The site on this PqqD family protein from a Bdellovibrionales bacterium poses a mixed chemical problem: a binder must satisfy exposed backbone groups along a strand, cover hydrophobic side chains beside a helix, and accommodate acidic and basic residues close to both. All structures and outcomes here come from computation, and none has been checked by experiment.

Target sequence: METYRQNPSIAWNVIGDQVVALSLGEERRIHEFSEVASVIWQHLNSGINFEELHQVVVDQFEVEPAEARKDLRDLLDDLTAKGLVEVHP

Starting nanobody: QVQLQESGGGLVQAGGSLRLSCAASGRTSGLNIVGWFRKAPGKEREFVAAINWRNGNTYYADSVKGRFAFSRDNAKNTVYLQMNSLKPEDTAVYYCVAARRAIVDVGEEEAYGYWGQGTQVTVSS

Predicted starting complex, target first:
């Protein structure tokens, strides 16, 4: 299955328990992550698949599993589109 | 639904100061970032400043850095933007903005789903 991993060229840090990432392209962009997105991001330091990430969310947050699945899909799609996350077959 | 109410705009001479306020009401839980954009005649909207609602981290456009400063009053769900050393080029309508998203691209207007109606700031020379 597909695995997801942080793009290693992205500079980031945790500030006040939330991730702030800096991407450089045509223009510099600052990405501020929510609490949930920050947890997910930090699990992406090595390859992890969607179902493993979904389990992380359901285990750590009081959230409906079906809503978490949709939100996680949307988040991973957004991170990938922004070049922050790589997808590996 | 979130409502944003700006106040504190007005007319000031160059070198002067104003303090903008933005009060948030409605479903404010889960907001990430509150900030300001401004629109001058003949220009596109531009990012001014933002503050993380939860942890207080601040972000400023290069053109205002060192002159503008954020603070907030959590008890009133209100953020303040102190604007010092104002210049004629700061003349604009200032819009309070807010985002409730997993990832917020801080300087991008598309990141913000909630917008106030705007308050005019005019800096005379």
């Amino acid at each position: 299955m597909e695995t997801y991993r942080q793009n290693p060229s992205i500079a980031w840090n945790v500030i006040g328990d939330q991730v702030v990432a800096l991407s450089l392209g045509e223009e510099r962009r600052i990405h501020e992550f929510s609490e949930v997105a920050s947890v997910i991001w930090q699990h992406l330091n090595s390859g992890i698949n969607f179902e493993e990430l979904h389990q992380v969310v359901v285990d750590q947050f009081e959230v409906e599993p079906a809503e978490a699945r949709k939100d996680l899909r949307d988040l991973l799609d957004d991170l990938t589109a922004k070049g922050l996350v790589e997808v590996h077959p | 639904q979130v409502q944003l109410q700006e106040s504190g705009g007005g007319l000031v001479q160059a070198g002067g100061s104003l303090r903008l306020s933005c009060a948030a009401s409605g479903r404010t839980s889960g907001l990430n970032i509150v900030g300001w954009f401004r629109k001058a005649p003949g220009k596109e909207r531009e990012f001014v400043a933002a503050i993380n609602w939860r942890n207080g981290n601040t972000y400023y456009a290069d053109s205002v850095k060192g002159r503008f400063a954020f603070s907030r009053d959590n008890a009133k769900n209100t953020v303040y933007l102190q604007m010092n050393s104002l210049k004629p080029e700061d003349t604009a309508v200032y819009y309070c903005v807010a985002a409730r998203r997993a990832i917020v691209d801080v300087g991008e207007e598309e990141a913000y789903g909630y917008w106030g109606q705007g308050t005019q700031v005019t800096v005379s020379s």

Numbering runs sequentially along each chain and follows no antibody scheme. The nanobody's CDR3 pairs backbone to backbone with target Ile30, Glu32 and Ser34, while CDR2 lies against target Ile15, Asp17, Gln18, Glu32 and Glu35. Each variant is compared with its parent, the best design up to that point.

A102Y and V104N alter two CDR3 residues whose backbones hydrogen-bond to target Ser34 and Glu32. The variant ranks far worse, and the nanobody cannot be placed with confidence. Tyrosine may be too bulky here, and asparagine suits a strand less well than valine, so either could upset the pairing.

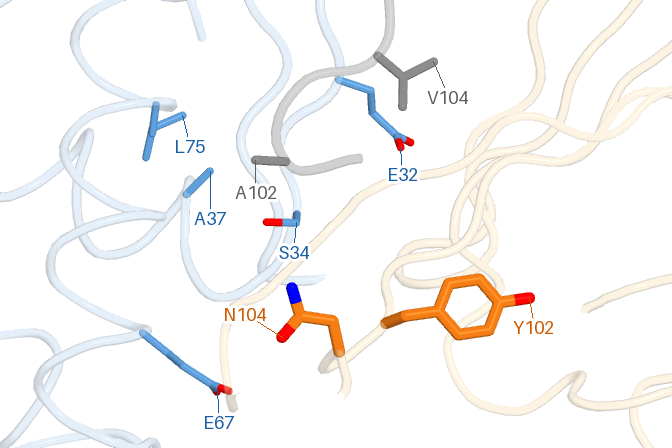
A102Y and V104N near target Glu32, Ser34 and Leu75, with old side chains gray, new ones orange and target residues blue. Throughout, dashed lines are the polar contacts of just the one model drawn; the text follows the consensus of the predictions, so the two can differ.

N32V replaces a CDR1 residue that grazes target Ser34, and A102I replaces the alanine paired with that serine. The modelled interaction gets much weaker, leaving no reliable pose. A branched side chain at 102 may crowd the paired backbones, though the loss of the polar binder Asn32 could also matter.

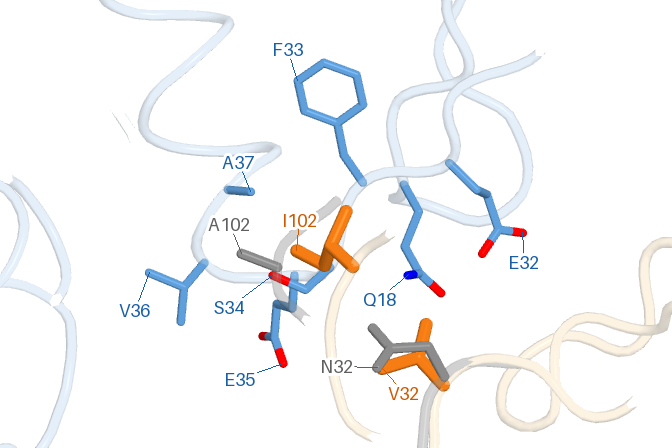
A102I and N32V beside target Glu32, Phe33 and Ser34.

In CDR2, R54P removes the arginine that forms salt bridges with target Asp17 and Glu35, while Y59G removes a tyrosine that rests on target Ile30 and hydrogen-bonds to Glu32. The pair is predicted to be very harmful. No convincing complex emerges, plausibly because two contacting side chains vanish while proline and glycine also change the backbone's preferences.

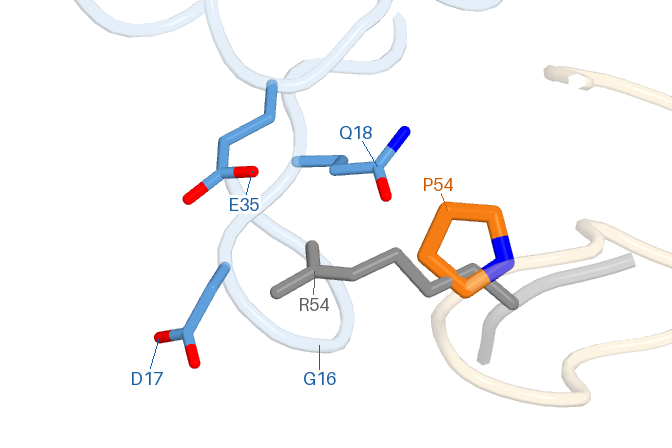
R54P with target Asp17, Gln18 and Glu35.

I33V trims a side chain lying against target Glu32, and N57S shortens one lying against target Ile15. This variant ranks better and becomes the parent. Binder Val33 still meets Glu32, whereas Ser57 only brushes the target. Binder Arg54 gains contact with target Gln18, and Val106 with target Ile30 and Glu32, although the hydrogen bond from binder Asn55 to Gln18 goes. The smaller residues may let the loops settle more closely, but neither mutation can be credited alone.

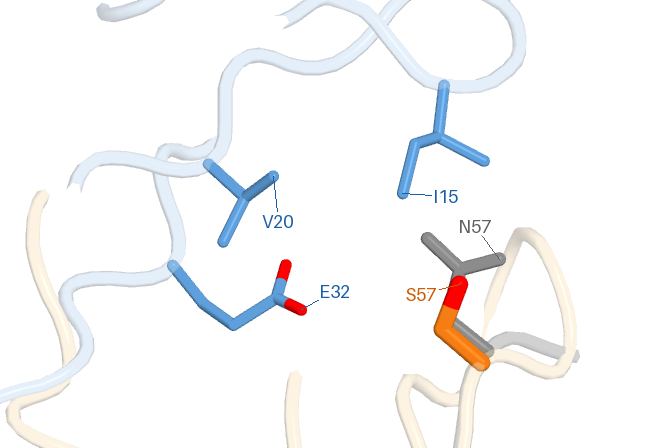
N57S with target Ile15, Val20 and Glu32.

R54T and N55S change the arginine bridging target Asp17 and Glu35 and the asparagine bonded to the backbone of target Ile15. The result is predicted to bind more weakly. Thr54 keeps only a contact with target Gln18, and Ser55 hardly reaches the surface, so the lost salt bridges and hydrogen bond are the likely cost.

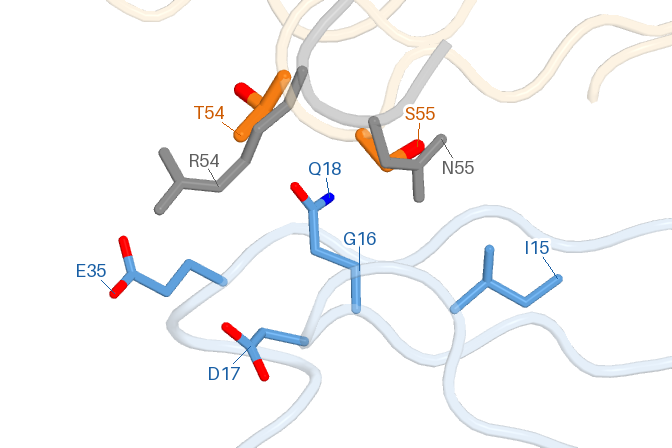
R54T and N55S near target Ile15, Asp17, Gln18 and Glu35.

V33I restores the isoleucine next to target Glu32, and N52K replaces an asparagine that hydrogen-bonds to the same glutamate. Together they rank far worse. Ile33 scarcely touches Glu32, but Lys52 forms a salt bridge with it and hydrogen-bonds to target Gln18 and the Phe33 backbone. These contacts do not explain the drop; perhaps lysine is costly to bury here.

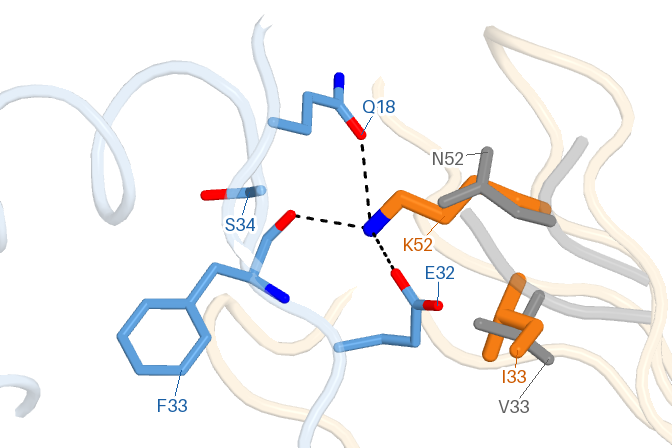
N52K and V33I with target Gln18, Glu32 and Phe33.

S57N reverts the serine that skims target Ile15 and Glu32, and A102F puts a ring on the residue paired with target Ser34. Predicted binding is much weaker. Phe102 keeps the pairing and reaches target Val36, Asp71 and Leu75, but binder Arg54 loses its salt bridge to target Asp17. Making room for the ring may shift the binder at the expense of CDR2.

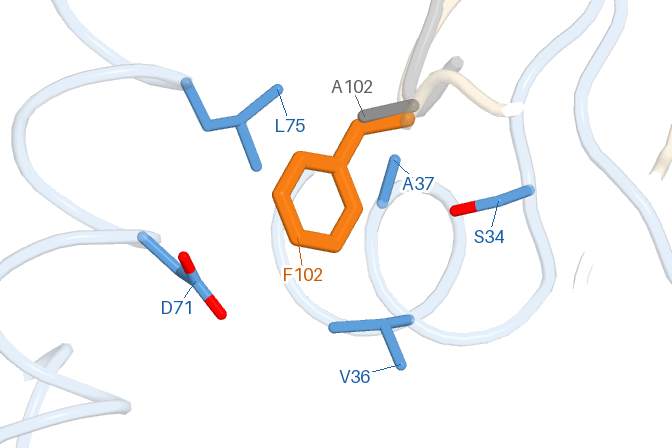
A102F among target Ser34, Val36, Asp71 and Leu75.

N55Y replaces the asparagine bonded to the target Ile15 backbone, and D105I replaces an aspartate that hydrogen-bonds to target His31 and forms a salt bridge with Lys82. The variant ranks far below the parent and docks differently. Tyr55 now lies against target Val36, Phe61, Val63 and Asp71, and Ile105 against target His31, Glu32, Phe33 and Lys82. Trading short polar groups for hydrophobic ones seems to favor a poorer arrangement.

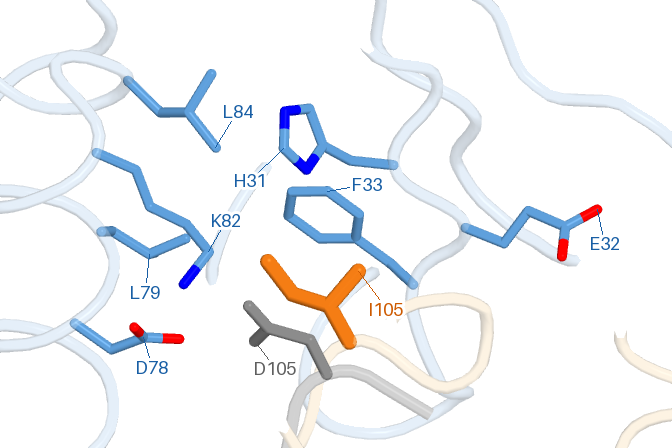
D105I with target His31, Phe33 and Lys82, the old binder laid onto the variant's pose.

R54T again removes the partner of target Asp17 and Glu35, now with E108L, which replaces a glutamate salt-bridged to target Arg29 but close to target Glu27. The modelled interaction gets weaker. Both new residues make only glancing contact, suggesting that relief from repulsion by Glu27 does not repay the lost salt bridges.

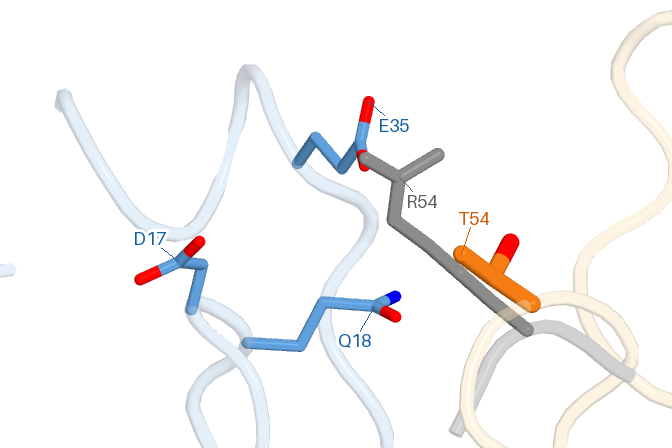
R54T beside target Asp17, Gln18 and Glu35.

N32K lengthens the residue grazing target Ser34, while E108S shortens the one paired with target Arg29. This combination is predicted to be strongly harmful. Lys32 settles against Ser34, but Ser108 gives up the salt bridge. Binder Asn55 also loses its bond to target Ile15, and binder Asp105 its bridge to target Lys82, so the damage may spread beyond the mutated positions.

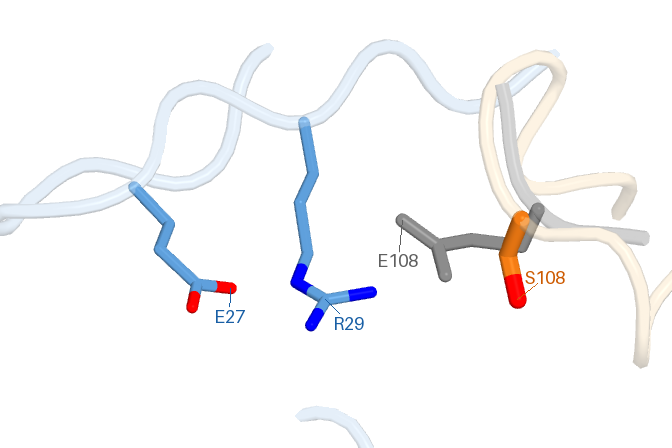
E108S with target Glu27 and Arg29.

I103M changes the side chain nestled among target Phe33, Leu75, Leu79 and Lys82, and V106I enlarges one resting on target Ile30 and Glu32. The variant ranks worse. Met103 exchanges Leu75 for target His31, while Ile106 keeps the valine's contacts. So small a difference explains little, although flexible methionine may support the strand less well than a beta-branched residue.

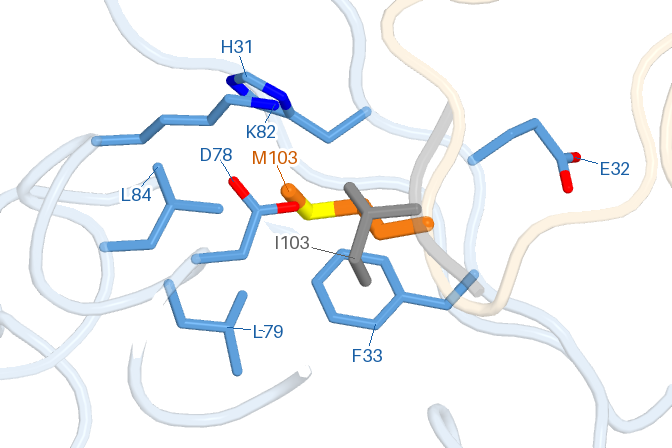
I103M among target His31, Phe33, Leu79 and Lys82.

N55D adds a charge to the residue bonded to the target Ile15 backbone, and D105N removes one from the residue facing target His31 and Lys82. The ranking falls steeply, with no dependable pose. Shape hardly changes, so the cause is probably chemical: aspartate cannot donate a hydrogen bond as asparagine does, and asparagine cannot form a salt bridge.

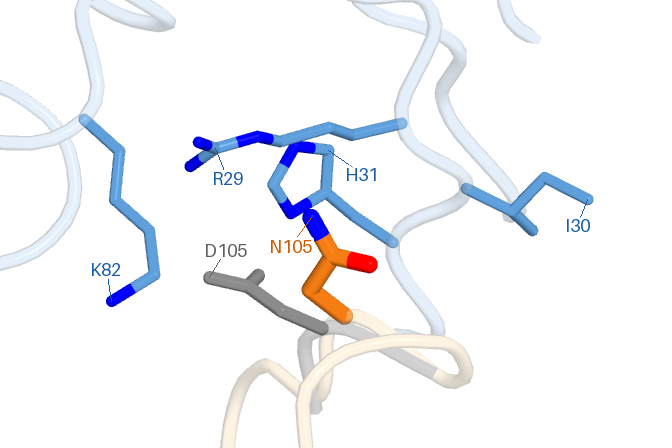
D105N near target Arg29, His31 and Lys82.

R54G and D105Y replace the charged partners of target Asp17 and Glu35 on one side and target Lys82 on the other. The design is predicted to bind far more weakly, and its placement is uncertain. Losing charge complementarity in both loops at once is a likely reason.

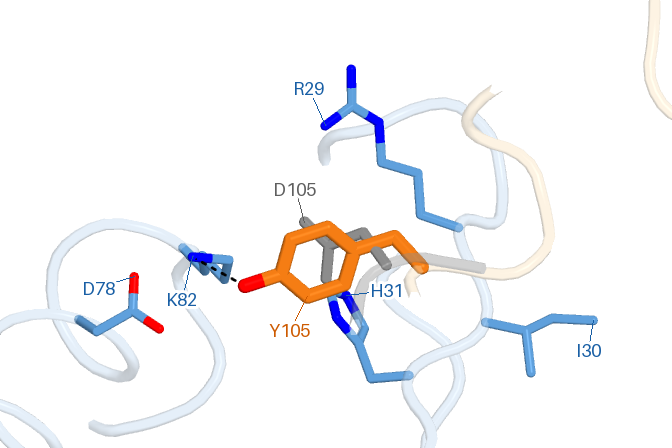
D105Y with target Arg29, His31, Asp78 and Lys82.

I103K alters the residue covering target Phe33, Leu75 and Leu79, and V104N the one paired with the target Glu32 backbone. This variant ranks far worse and yields no trustworthy complex. A charge on the hydrophobic patch would be expensive to desolvate, and asparagine may loosen the strand.

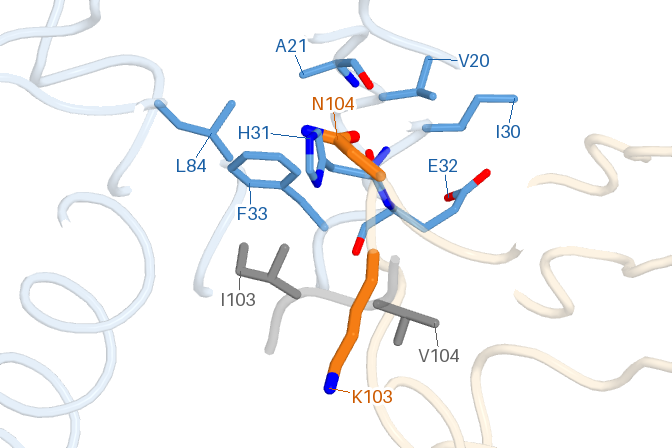
I103K and V104N near target His31, Glu32 and Phe33.

S57L enlarges the serine skimming target Ile15, and Y59N shrinks the tyrosine on target Ile30 and Glu32. The pair is predicted to be harmless but no improvement, so the parent stays. Leu57 lies against Ile15, and Asn59 keeps a hydrogen bond to Glu32 while leaving Ile30. Gains and losses may cancel, and in this setting the aromatic ring appears dispensable.

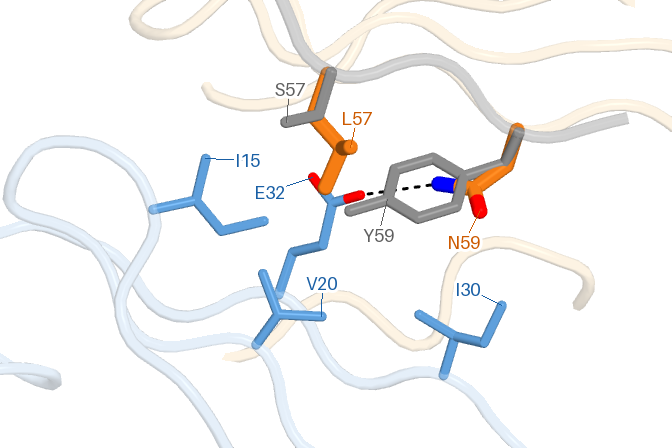
Y59N and S57L with target Ile15, Ile30 and Glu32.

N55T and Y59W change the residues that hydrogen-bond to the target Ile15 backbone and to target Glu32, respectively. The modelled interaction becomes far weaker. Thr55 touches target Gln18 and Trp59 covers target Ile30 and Glu32, but both hydrogen bonds are gone. Packing alone seems a poor substitute for them.

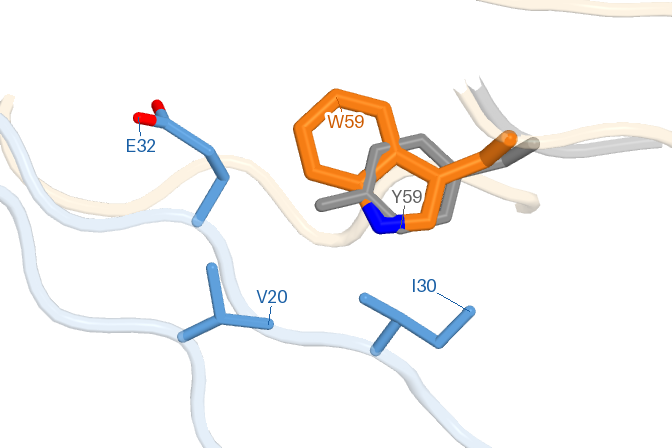
Y59W beside target Val20, Ile30 and Glu32.

A102V and V104I add a little bulk to the residues paired with target Ser34 and Glu32. The variant ranks far worse. Both backbone pairings survive and Val102 presses against Ser34, while binder Arg54 loses touch with target Gln18. The contacts do not account for so large a drop, though it fits the poor showing of every variant that enlarges Ala102.

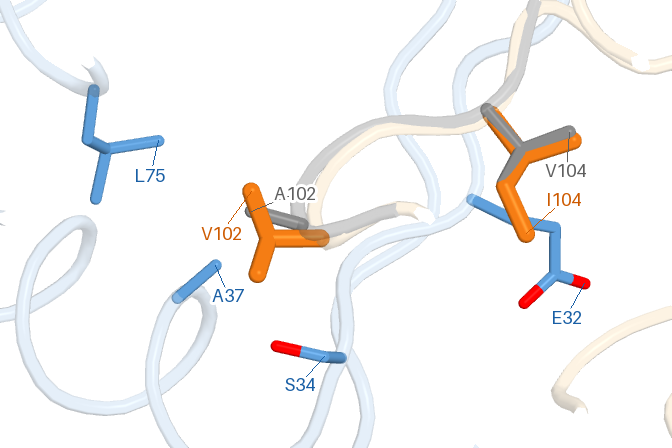
A102V and V104I with target Glu32, Ser34 and Ala37.

N52T replaces the asparagine bonded to target Glu32, and R54Y the arginine between target Asp17 and Glu35. Much weaker binding is predicted. Thr52 still touches Glu32 and Tyr54 rests on target Gln18, but the hydrogen bond and salt bridges disappear, probably leaving these acidic groups poorly compensated.

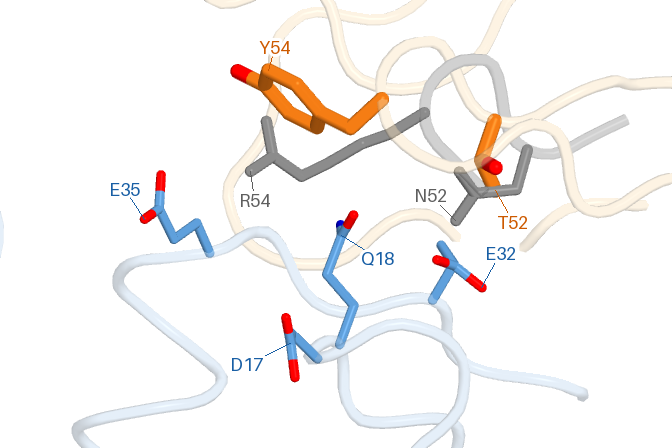
R54Y and N52T near target Asp17, Gln18, Glu32 and Glu35.

Y59R replaces the tyrosine on target Ile30 and Glu32, and I103V shortens the side chain among target Phe33, Leu75, Leu79 and Lys82. This variant is predicted to bind more tightly, and both mutations are kept. Arg59 stays against Ile30 and forms a salt bridge with Glu32, while Val103 sits on target His31, Phe33 and Leu79. Binder Asn32 gains a hydrogen bond to the target Glu32 backbone, binder Asn55 regains its bond to target Gln18, and binder Asp105 gives up its bonds to target His31 and Lys82, pairing with Arg29. The new charge pair and a slight reseating of CDR3 may both contribute.

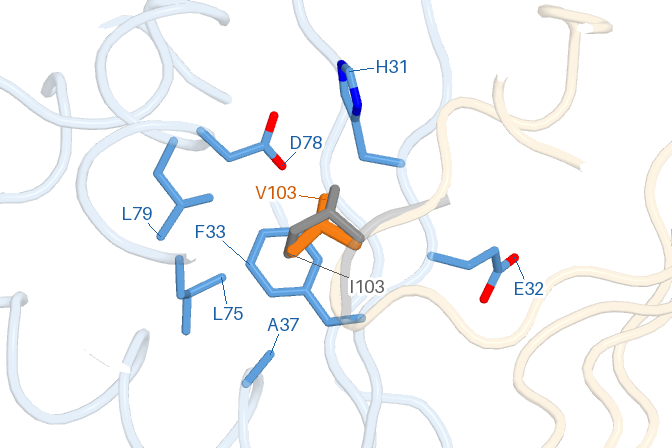
I103V among target His31, Phe33, Leu75 and Leu79.

That variant is the best design overall. It carries I33V, N57S, Y59R and I103V, ranks far better than the start, and has a confidently predicted interface.

Final sequence: QVQLQESGGGLVQAGGSLRLSCAASGRTSGLNVVGWFRKAPGKEREFVAAINWRNGSTRYADSVKGRFAFSRDNAKNTVYLQMNSLKPEDTAVYYCVAARRAVVDVGEEEAYGYWGQGTQVTVSS

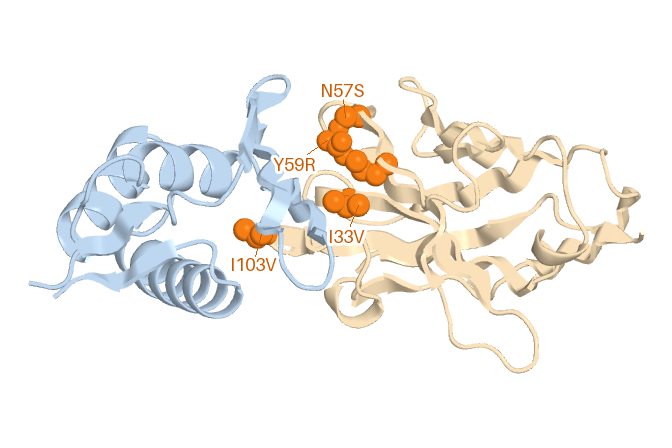
The final complex, with the target pale blue, the binder pale orange and side chains that differ from the start as orange spheres.

The predictions favor a binder whose CDR3 positions 102, 104 and 106 pair with the backbone of target Ser34, Glu32 and Ile30 and carry compact side chains: alanine at 102 and valine at the other two. Position 103 does best with a small branched hydrophobic residue against target Phe33 and Leu79, and acidic residues at 105 and 108 suit the basic surface around target Arg29.

In the other loops, the models favor arginine at 54 for target Asp17 and Glu35, asparagine at 55 for the target Ile15 backbone, and hydrogen-bond donors around target Glu32, namely asparagine at 32 and 52 and arginine at 59. Valine at 33 and serine at 57 work well together, though 57 appears to have room for more. The changes to avoid are added bulk at 102, charge at 103, lysine at 52, and swapping polar partners for side chains that merely pack. Because the mutations all come in pairs, each single-position preference is an inference, best supported where it recurs, as at 54, 55, 102 and 105.